An antibody Fv against a DUF5615 domain-containing protein

The surface that this antibody covers on its target, a DUF5615 domain-containing protein, centres on an exposed strand flanked by helices and loops. In the starting design, CDR-H3 pairs with that strand backbone to backbone, while other binder loops rest on either side. Every structure and binding outcome described here comes from computation, and none from measurement.

Target sequence: MSVQLLLDENLSERLLPLLSGGFPGSRHVRLLGLGGADDLAIWDRALLDGDLLVTKDEDFLRISMSRGFPPKVICLAIGNAGNAATAGLLLDHIDAIEAFSSHPEAGFLVLSPGP

Starting design: VH: EVQLVESGGGLVQPGGSLRLSCAASGFDFEYYFMNWVRQAPGKGLEWVGEIKSKSEGGTTHYAESVKGRFTISRDDSKNSLYLQMNSLKTEDTAVYYCARRNRIIHLKKGVLSFLDPWGQGTTVTVSS VL: DIVMTQTPLSLSVTPGQPASISCKSSQSIRDIFGPVRPNWVLQKPGQSPQRLIYEIKDFVSGVPDRFSGSGSGTDFTLKISRVEAEDVGVYYCMQKSDSITFGQGTKLEIK

The two are predicted to dock like this:
Amino acid sequence: MSVQLLLDENLSERLLPLLSGGFPGSRHVRLLGLGGADDLAIWDRALLDGDLLVTKDEDFLRISMSRGFPPKVICLAIGNAGNAATAGLLLDHIDAIEAFSSHPEAGFLVLSPGP
Amino acid sequence: EVQLVESGGGLVQPGGSLRLSCAASGFDFEYYFMNWVRQAPGKGLEWVGEIKSKSEGGTTHYAESVKGRFTISRDDSKNSLYLQMNSLKTEDTAVYYCARRNRIIHLKKGVLSFLDPWGQGTTVTVSS
Amino acid sequence: DIVMTQTPLSLSVTPGQPASISCKSSQSIRDIFGPVRPNWVLQKPGQSPQRLIYEIKDFVSGVPDRFSGSGSGTDFTLKISRVEAEDVGVYYCMQKSDSITFGQGTKLEIK
Repeated sequence: MSVQLLLDENLSERLLPLLSGGFPGSRHVRLLGLGGADDLAIWDRALLDGDLLVTKDEDFLRISMSRGFPPKVICLAIGNAGNAATAGLLLDHIDAIEAFSSHPEAGFLVLSPGP
Repeated sequence: EVQLVESGGGLVQPGGSLRLSCAASGFDFEYYFMNWVRQAPGKGLEWVGEIKSKSEGGTTHYAESVKGRFTISRDDSKNSLYLQMNSLKTEDTAVYYCARRNRIIHLKKGVLSFLDPWGQGTTVTVSS
Repeated sequence: DIVMTQTPLSLSVTPGQPASISCKSSQSIRDIFGPVRPNWVLQKPGQSPQRLIYEIKDFVSGVPDRFSGSGSGTDFTLKISRVEAEDVGVYYCMQKSDSITFGQGTKLEIK
């Protein structure tokens, strides 16, 4: 069963077609009418829909540490990478993301490129 | 706000029993492994045991010093963690803390498995 | 079970000076996501223990920049570049394996 992602506003909507093969059904907050919404509204939507929340924003770690999971959060430590590199980071770790999604103890995953 | 509040401590004679409670709020308690940790007067921290989430079978693991005498349980409908202490000894005198287990994964740096938050503690005194 | 050994057990530091606490584990722990690193717990006077996580402080707010750490395998060090009055307390290193093990604690005082 593939994992469904909810992309935060600090990530491009153009990632969606690049991710469709590995993470079908993934969405972007802007396409849900949540562009400009506060972090808690985005948090609540990911919880409702059962998505993994994907962001570059460390503020979601603070919410995760306070409220716990679900939802689970993936934080991309990738800087100003382009869309291809960003999508590649997620797709290169699809097995780890799937293991994280079902992991009984972990609610927060940090991904960074390269060694 | 995430909180853990312990209760049920008190004075008890050796051989006696006590039941401690830990009330959780502000997070989805059922998804978390929960722990008891104690601190004897003037001493360091000593882990007592852990109970897994229901999805992981709700199983328990204990320190050797308490195995067979202490039982950890949980009631997810009440967001509550319990410690049943039987056959108490003077060396069980301590402040007892409940704590939530957390895990953060950084694929390059490694895995952190830690306790956060901690409760305020409840004091158990075993004395004749 | 893992044994966690801390040195020193007591440390008295002039305000603004650095402090360093060493933690050695009897063995290293790995899981499917990589090494399971020890972490630190601070107990300030009269308070409950609290987590002190510096390895991901870009992602965990409330940990002052003056806290840092180094180490790998079985040898780990917590450093405070400039000790402040609020840093007073007992520092425990902690490791998760099948159980949870704490070091003996290091009492940090201001002289």

Numbering is sequential along each chain. Binder residues are marked heavy or light, and unmarked residues belong to the target. Each mutant is built on the best design so far and compared with it, and its swaps are kept only where stated.

Mutant 1 is heavy G26R + heavy L107R + light F59L. The glycine grazes S66 and R67, the leucine lies against H93, L109 and L111, and the phenylalanine meets C75 and V110. According to the prediction, this mutant binds worse than the starting design. Heavy R26 adds a backbone hydrogen bond to S66, heavy R107 reaches A96 and light L59 reaches L61. Added contacts do not explain a loss, though a charge in the largely nonpolar site around heavy R107 may be costly.

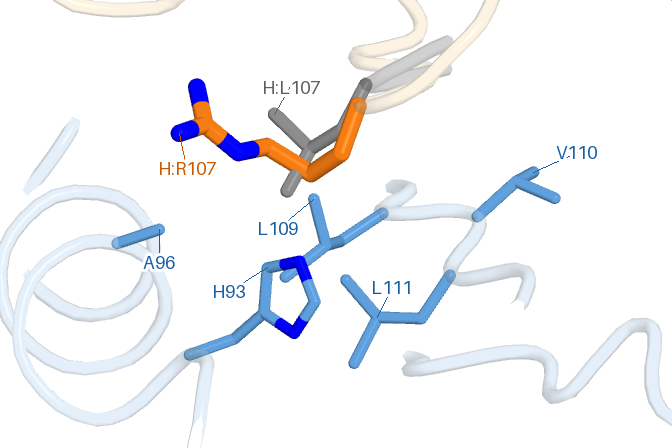
Heavy L107R, with the old side chain gray, the new one orange and target H93, A96 and L109 to L111 blue. Each close-up shows one of several predicted models, with close polar atoms joined by dashes; the description keeps to bonds found in a majority of the models.

Mutant 2 is heavy H106P + heavy L107D + light D58E. The histidine rests on V110, the leucine pairs with that residue's backbone, and the aspartate brushes E58. The combination is likely a large setback. Heavy P106 and heavy D107 scarcely reach V110, the backbone bond disappears, and light F59 leaves C75 and V110. Proline probably distorts the paired strand, while aspartate suits the nonpolar site poorly.

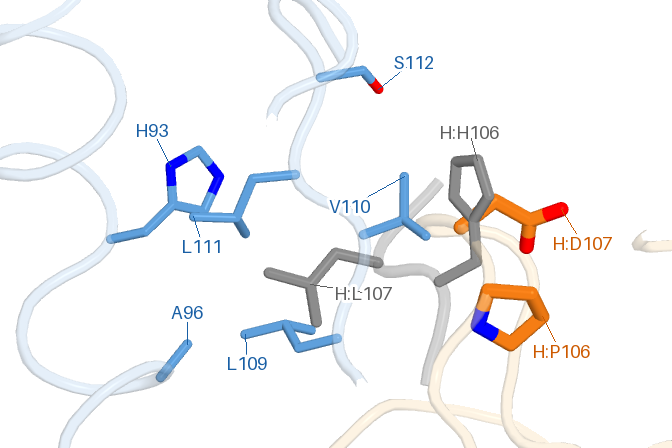
Heavy H106P + heavy L107D beside target H93, A96 and L109 to S112.

Mutant 3 is heavy L107M + heavy S113R + light F33V. The leucine sits by H93, L109 and L111, the serine skims E105, and the phenylalanine covers A99, F100 and H103. Predicted recognition is far poorer than in the best design so far. Methionine keeps the leucine's contacts, arginine finds no lasting partner, and valine retains only A99. Reduced cover of the helix is a plausible cause, but no swap is isolated.

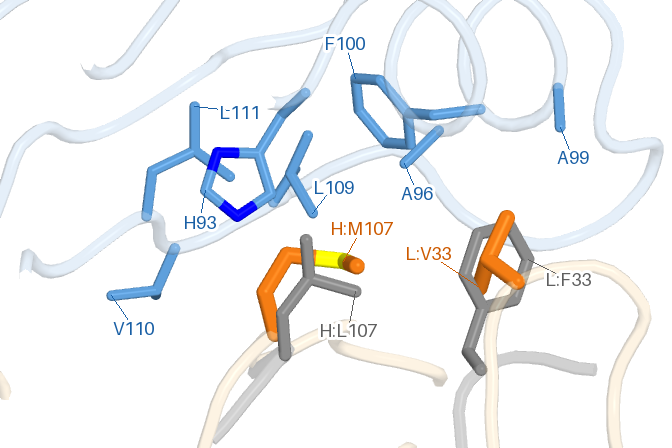
Heavy L107M + light F33V with target H93, A96, A99, F100 and L109 to L111.

Mutant 4 is heavy N102M + heavy R103N + heavy K108E. The asparagine hardly meets E105, the arginine forms a salt bridge with it, and the lysine contacts S112, P113 and P115. With these swaps, engagement will likely be enhanced, and all are kept. Heavy M102 settles on M65, heavy N103 hydrogen-bonds to E105, and heavy E108 largely lets go. The new nonpolar contact may outweigh the lost interactions.

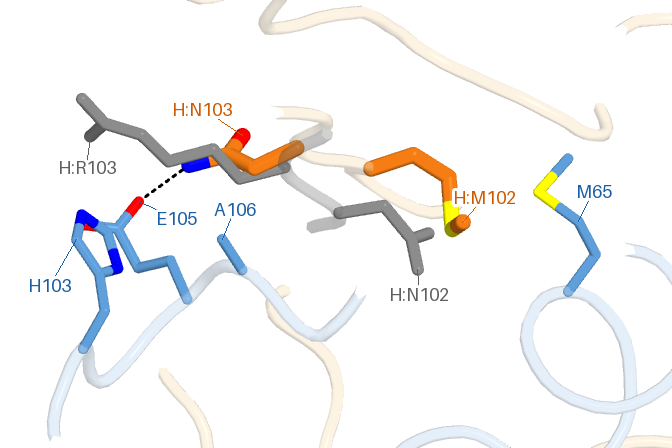
Heavy N102M + heavy R103N with target M65, H103, E105 and A106.

Mutant 5 is light F33I, replacing a ring that now spans A96, A99, F100 and H103. The model leaves the interface about as strong as before. Isoleucine holds all but A96, and light D31 gains a hydrogen bond to H103. An aromatic ring seems unnecessary here.

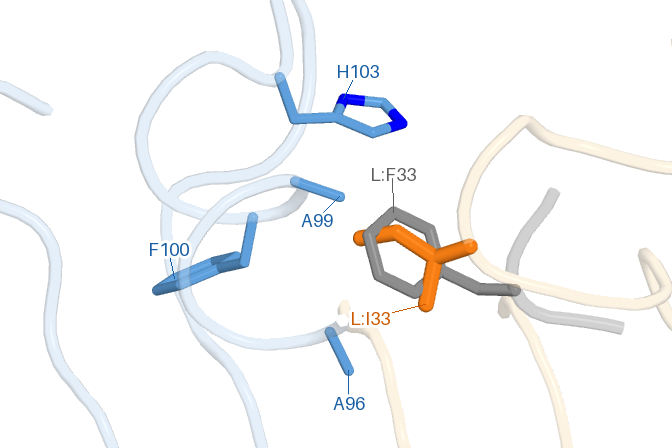
Light F33I with target A96, A99, F100 and H103.

Mutant 6 is heavy F33S, at a ring that leans on E105. The computed outcome for binding is essentially no change. Serine hardly reaches E105, but heavy K52 forms a salt bridge with it, perhaps in compensation.

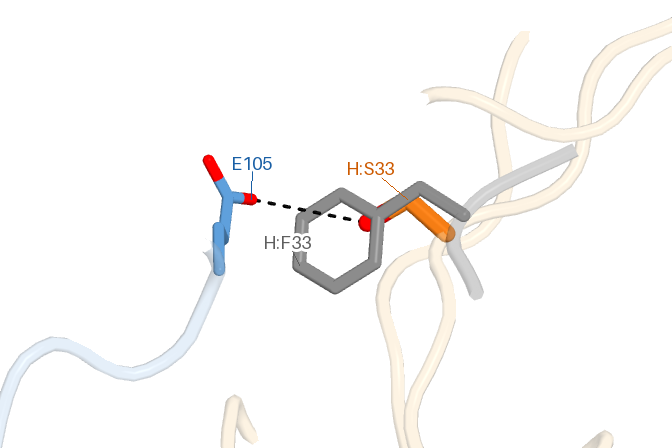
Heavy F33S beside target E105.

Mutant 7 is heavy E56R, reversing the charge of a residue that rests on P104. By prediction, it binds worse than the best design so far. Arginine also rests on P104, so the contacts leave the decline unexplained.

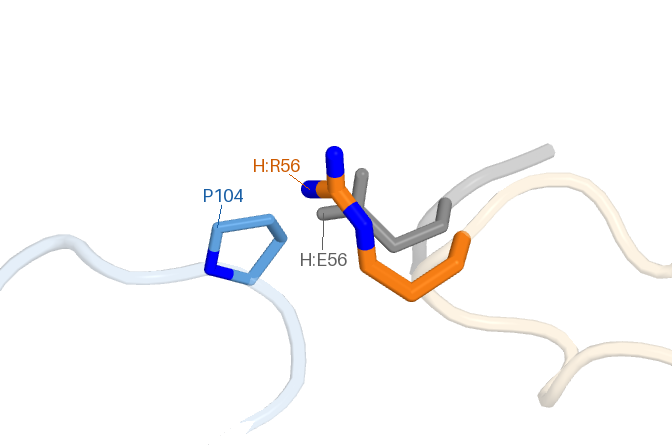
Heavy E56R beside target P104.

Mutant 8 is heavy Y32A. The tyrosine lies on G68 and hydrogen-bonds to the backbone of S64 and G68. The swap is likely an improvement, and it is carried forward. Alanine makes no persistent contact, but heavy F27 regains R67 and light V60 meets M65. Removing the bulky ring may let the surrounding surfaces seat better.

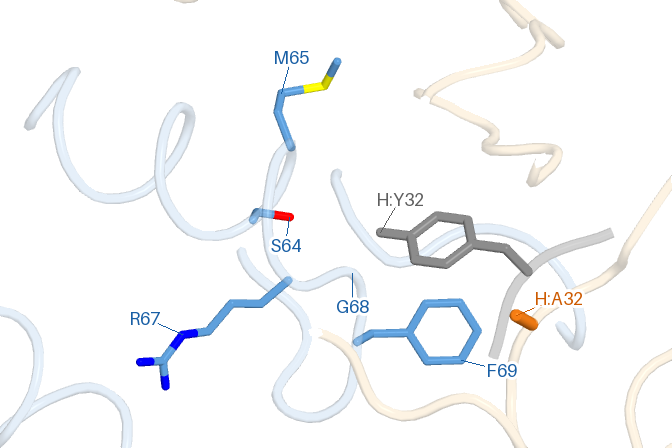
Heavy Y32A with target S64, M65 and R67 to F69.

Mutant 9 is heavy F33Y, adding a hydroxyl to the ring against E105. Modelled recognition is about equal to that of the best design so far. Tyrosine lies on E105 too, and its hydroxyl apparently adds little.

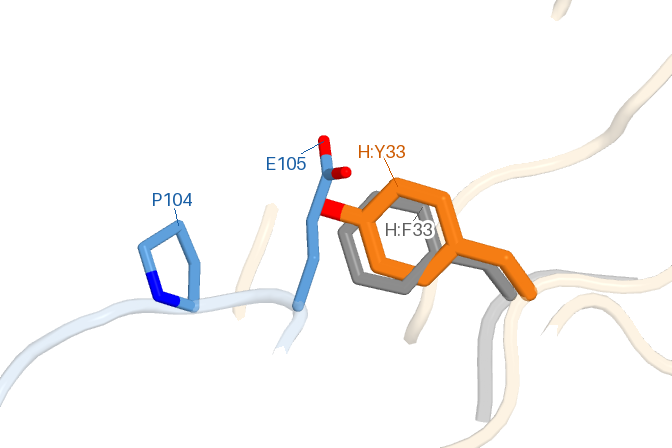
Heavy F33Y beside target P104 and E105.

Mutant 10 is heavy Y31L + heavy I105R + heavy L107I. The tyrosine covers F69 and P70, the isoleucine touches H103, A106 and L109, and the leucine meets H93, A96 and L111. If the binder takes these on, engagement will likely be severely impaired. The backbone pairing survives, but heavy L31 nearly loses its partners, heavy R105 packs against L109 alone, and heavy I107 misses A96. Pairing seems insufficient without well-fitted side chains.

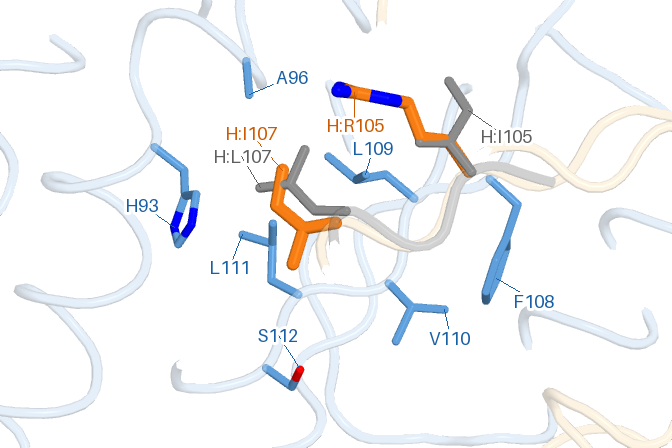
Heavy I105R + heavy L107I with target H93, A96 and F108 to S112.

Mutant 11 is heavy E56D + light F33L + light F59Y. The old residues touch, respectively, P104, the patch from A96 to H103, and E58 with L61. The model says binding strength is about unchanged. The replacements keep these contacts, except that light L33 loses H103. Heavy D56 nears the like-charged E105, which the salt bridge gained by heavy K52 may offset.

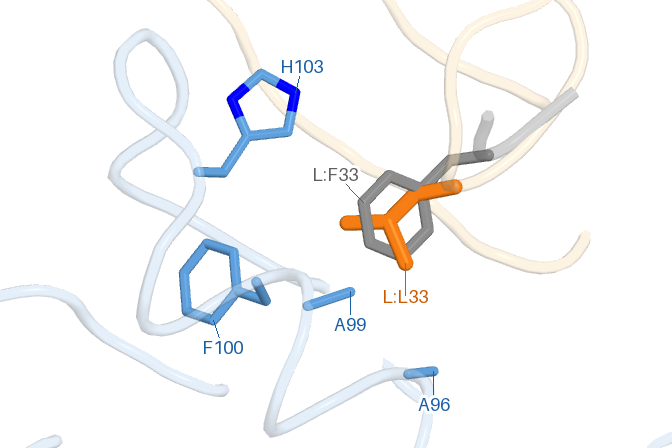
Light F33L with target A96, A99, F100 and H103.

Mutant 12 is heavy Y31L + heavy F33K + heavy I104L. The tyrosine lies over F69 and P70, the phenylalanine on E105, and the isoleucine on F108. The predicted outcome is a steep decline in binding. Heavy K33 and heavy L104 keep their partners, whereas heavy L31 only skims R67 and F69. Mutant 10 shares heavy Y31L, which casts suspicion on the lost ring without proving it responsible.

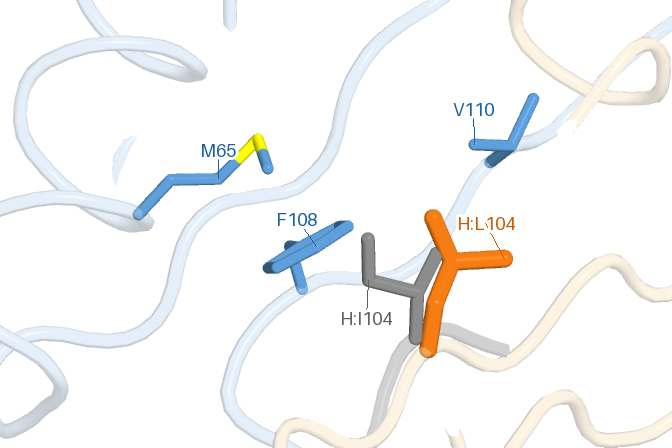
Heavy I104L with target M65, F108 and V110.

Mutant 13 is heavy H106Y + light K57S + light F59G. The histidine sits on V110, the lysine has no stable partner, and the phenylalanine touches E58 and L61. According to the prediction, this mutant binds better, and it becomes the best design so far. Heavy Y106 stays on V110, light S57 hydrogen-bonds to E58, and light G59 makes a backbone hydrogen bond to R62. Light V60 also gains E58 and R62, suggesting that a trimmer CDR-L2 fits this region more closely, though the tyrosine may contribute.

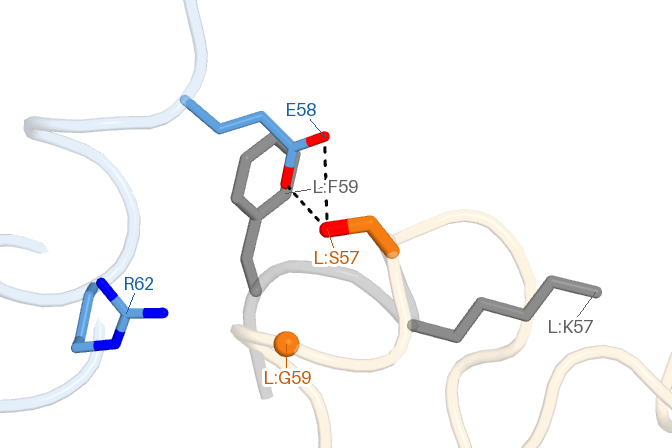
Light K57S + light F59G by target E58 and R62, with the old binder laid onto the new pose.

Mutant 14 is heavy N103Q. The asparagine touches E105 and A106 and hydrogen-bonds to the E105 backbone. The swap is likely a wash. Glutamine keeps the packing but loses the bond, which therefore seems to matter little.

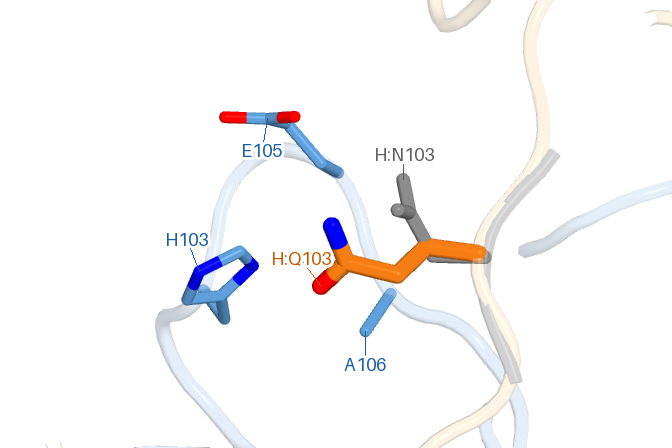
Heavy N103Q with target H103, E105 and A106.

Mutant 15 is heavy D28Q + heavy F33R + heavy R100T. The aspartate grazes R67, F69 and P70, the phenylalanine covers P104 and E105, and the arginine hydrogen-bonds to the backbone of M65 and S66. Expected recognition roughly matches that of the best design so far. Heavy Q28 bonds to the backbone of R67, G68 and P70, heavy R33 lies on E105, and heavy T100 loses contact. Gains and losses may cancel.

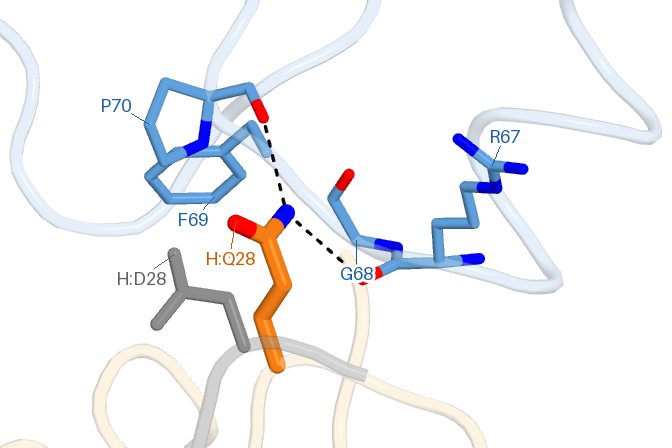
Heavy D28Q beside target R67 to P70.

Mutant 16 is light G59F, restoring the ring where glycine makes a backbone hydrogen bond to R62. With this swap, engagement will likely be preserved. Phenylalanine packs against R62 instead, so the gain in mutant 13 probably does not depend on the glycine.

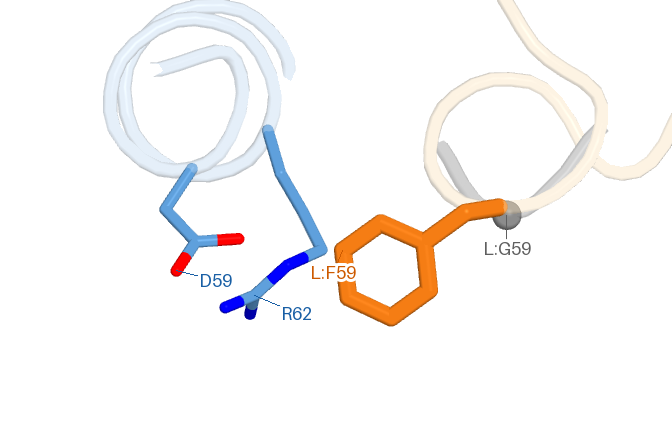
Light G59F beside target D59 and R62.

Mutant 17 is heavy Y31F + heavy L107G + light S57G. The tyrosine covers F69 and P70, the leucine meets H93, A96 and L111, and the serine hydrogen-bonds to E58. The model says these swaps weaken the interface. Heavy F31 keeps both partners, but heavy G107 retains only its backbone bond to V110, and light G57 loses the bond to E58. The two deleted side chains are the likelier cause.

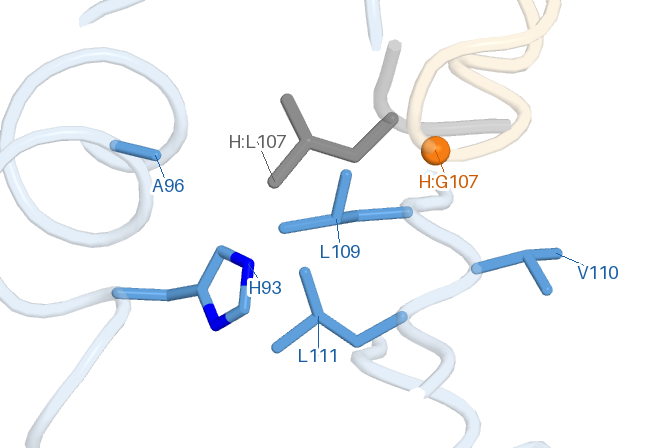
Heavy L107G with target H93, A96 and L109 to L111.

The best design overall is mutant 13, which carries heavy Y32A + heavy N102M + heavy R103N + heavy H106Y + heavy K108E + light K57S + light F59G. It is predicted to bind far better than the starting design, and its interface is modelled with confidence.

Final design: VH: EVQLVESGGGLVQPGGSLRLSCAASGFDFEYAFMNWVRQAPGKGLEWVGEIKSKSEGGTTHYAESVKGRFTISRDDSKNSLYLQMNSLKTEDTAVYYCARRMNIIYLEKGVLSFLDPWGQGTTVTVSS VL: DIVMTQTPLSLSVTPGQPASISCKSSQSIRDIFGPVRPNWVLQKPGQSPQRLIYEISDGVSGVPDRFSGSGSGTDFTLKISRVEAEDVGVYYCMQKSDSITFGQGTKLEIK

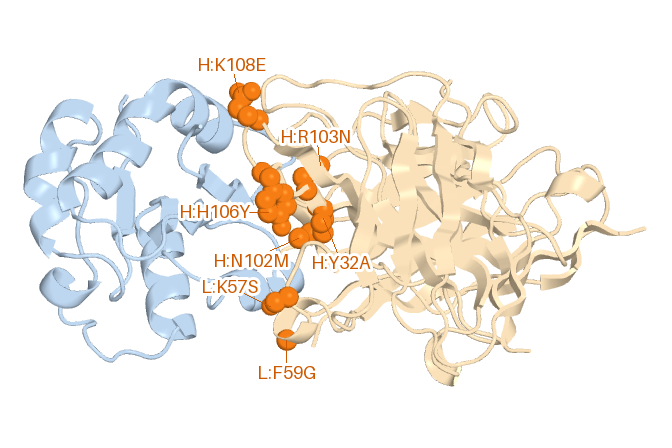
The final complex, with the target pale blue, the binder pale orange and side chains that differ from the start as orange spheres.

The predictions favor a CDR-H3 that pairs with the target backbone at F108 and V110 and anchors that pairing with fitted nonpolar side chains: heavy I105 against F100, A106 and L109, and heavy L107 against H93, A96 and L111. Every mutant that replaces either fares worse, although always in company with other swaps. Around this core, they favor an aromatic ring at heavy 31 over F69 and P70, a sizeable hydrophobic residue at light 33, and alanine over tyrosine at heavy 32, the only gain traced to a single swap. Heavy M102 on M65, heavy Y106 on V110 and light S57 bonded to E58 belong to favored combinations.

Heavy 33, heavy 103 and light 59 appear to allow some variety. The predictions argue against proline in the paired strand, charge at heavy 105 or heavy 107, removal of the heavy 107 side chain, leucine at heavy 31, and arginine in place of the acidic residue at heavy 56.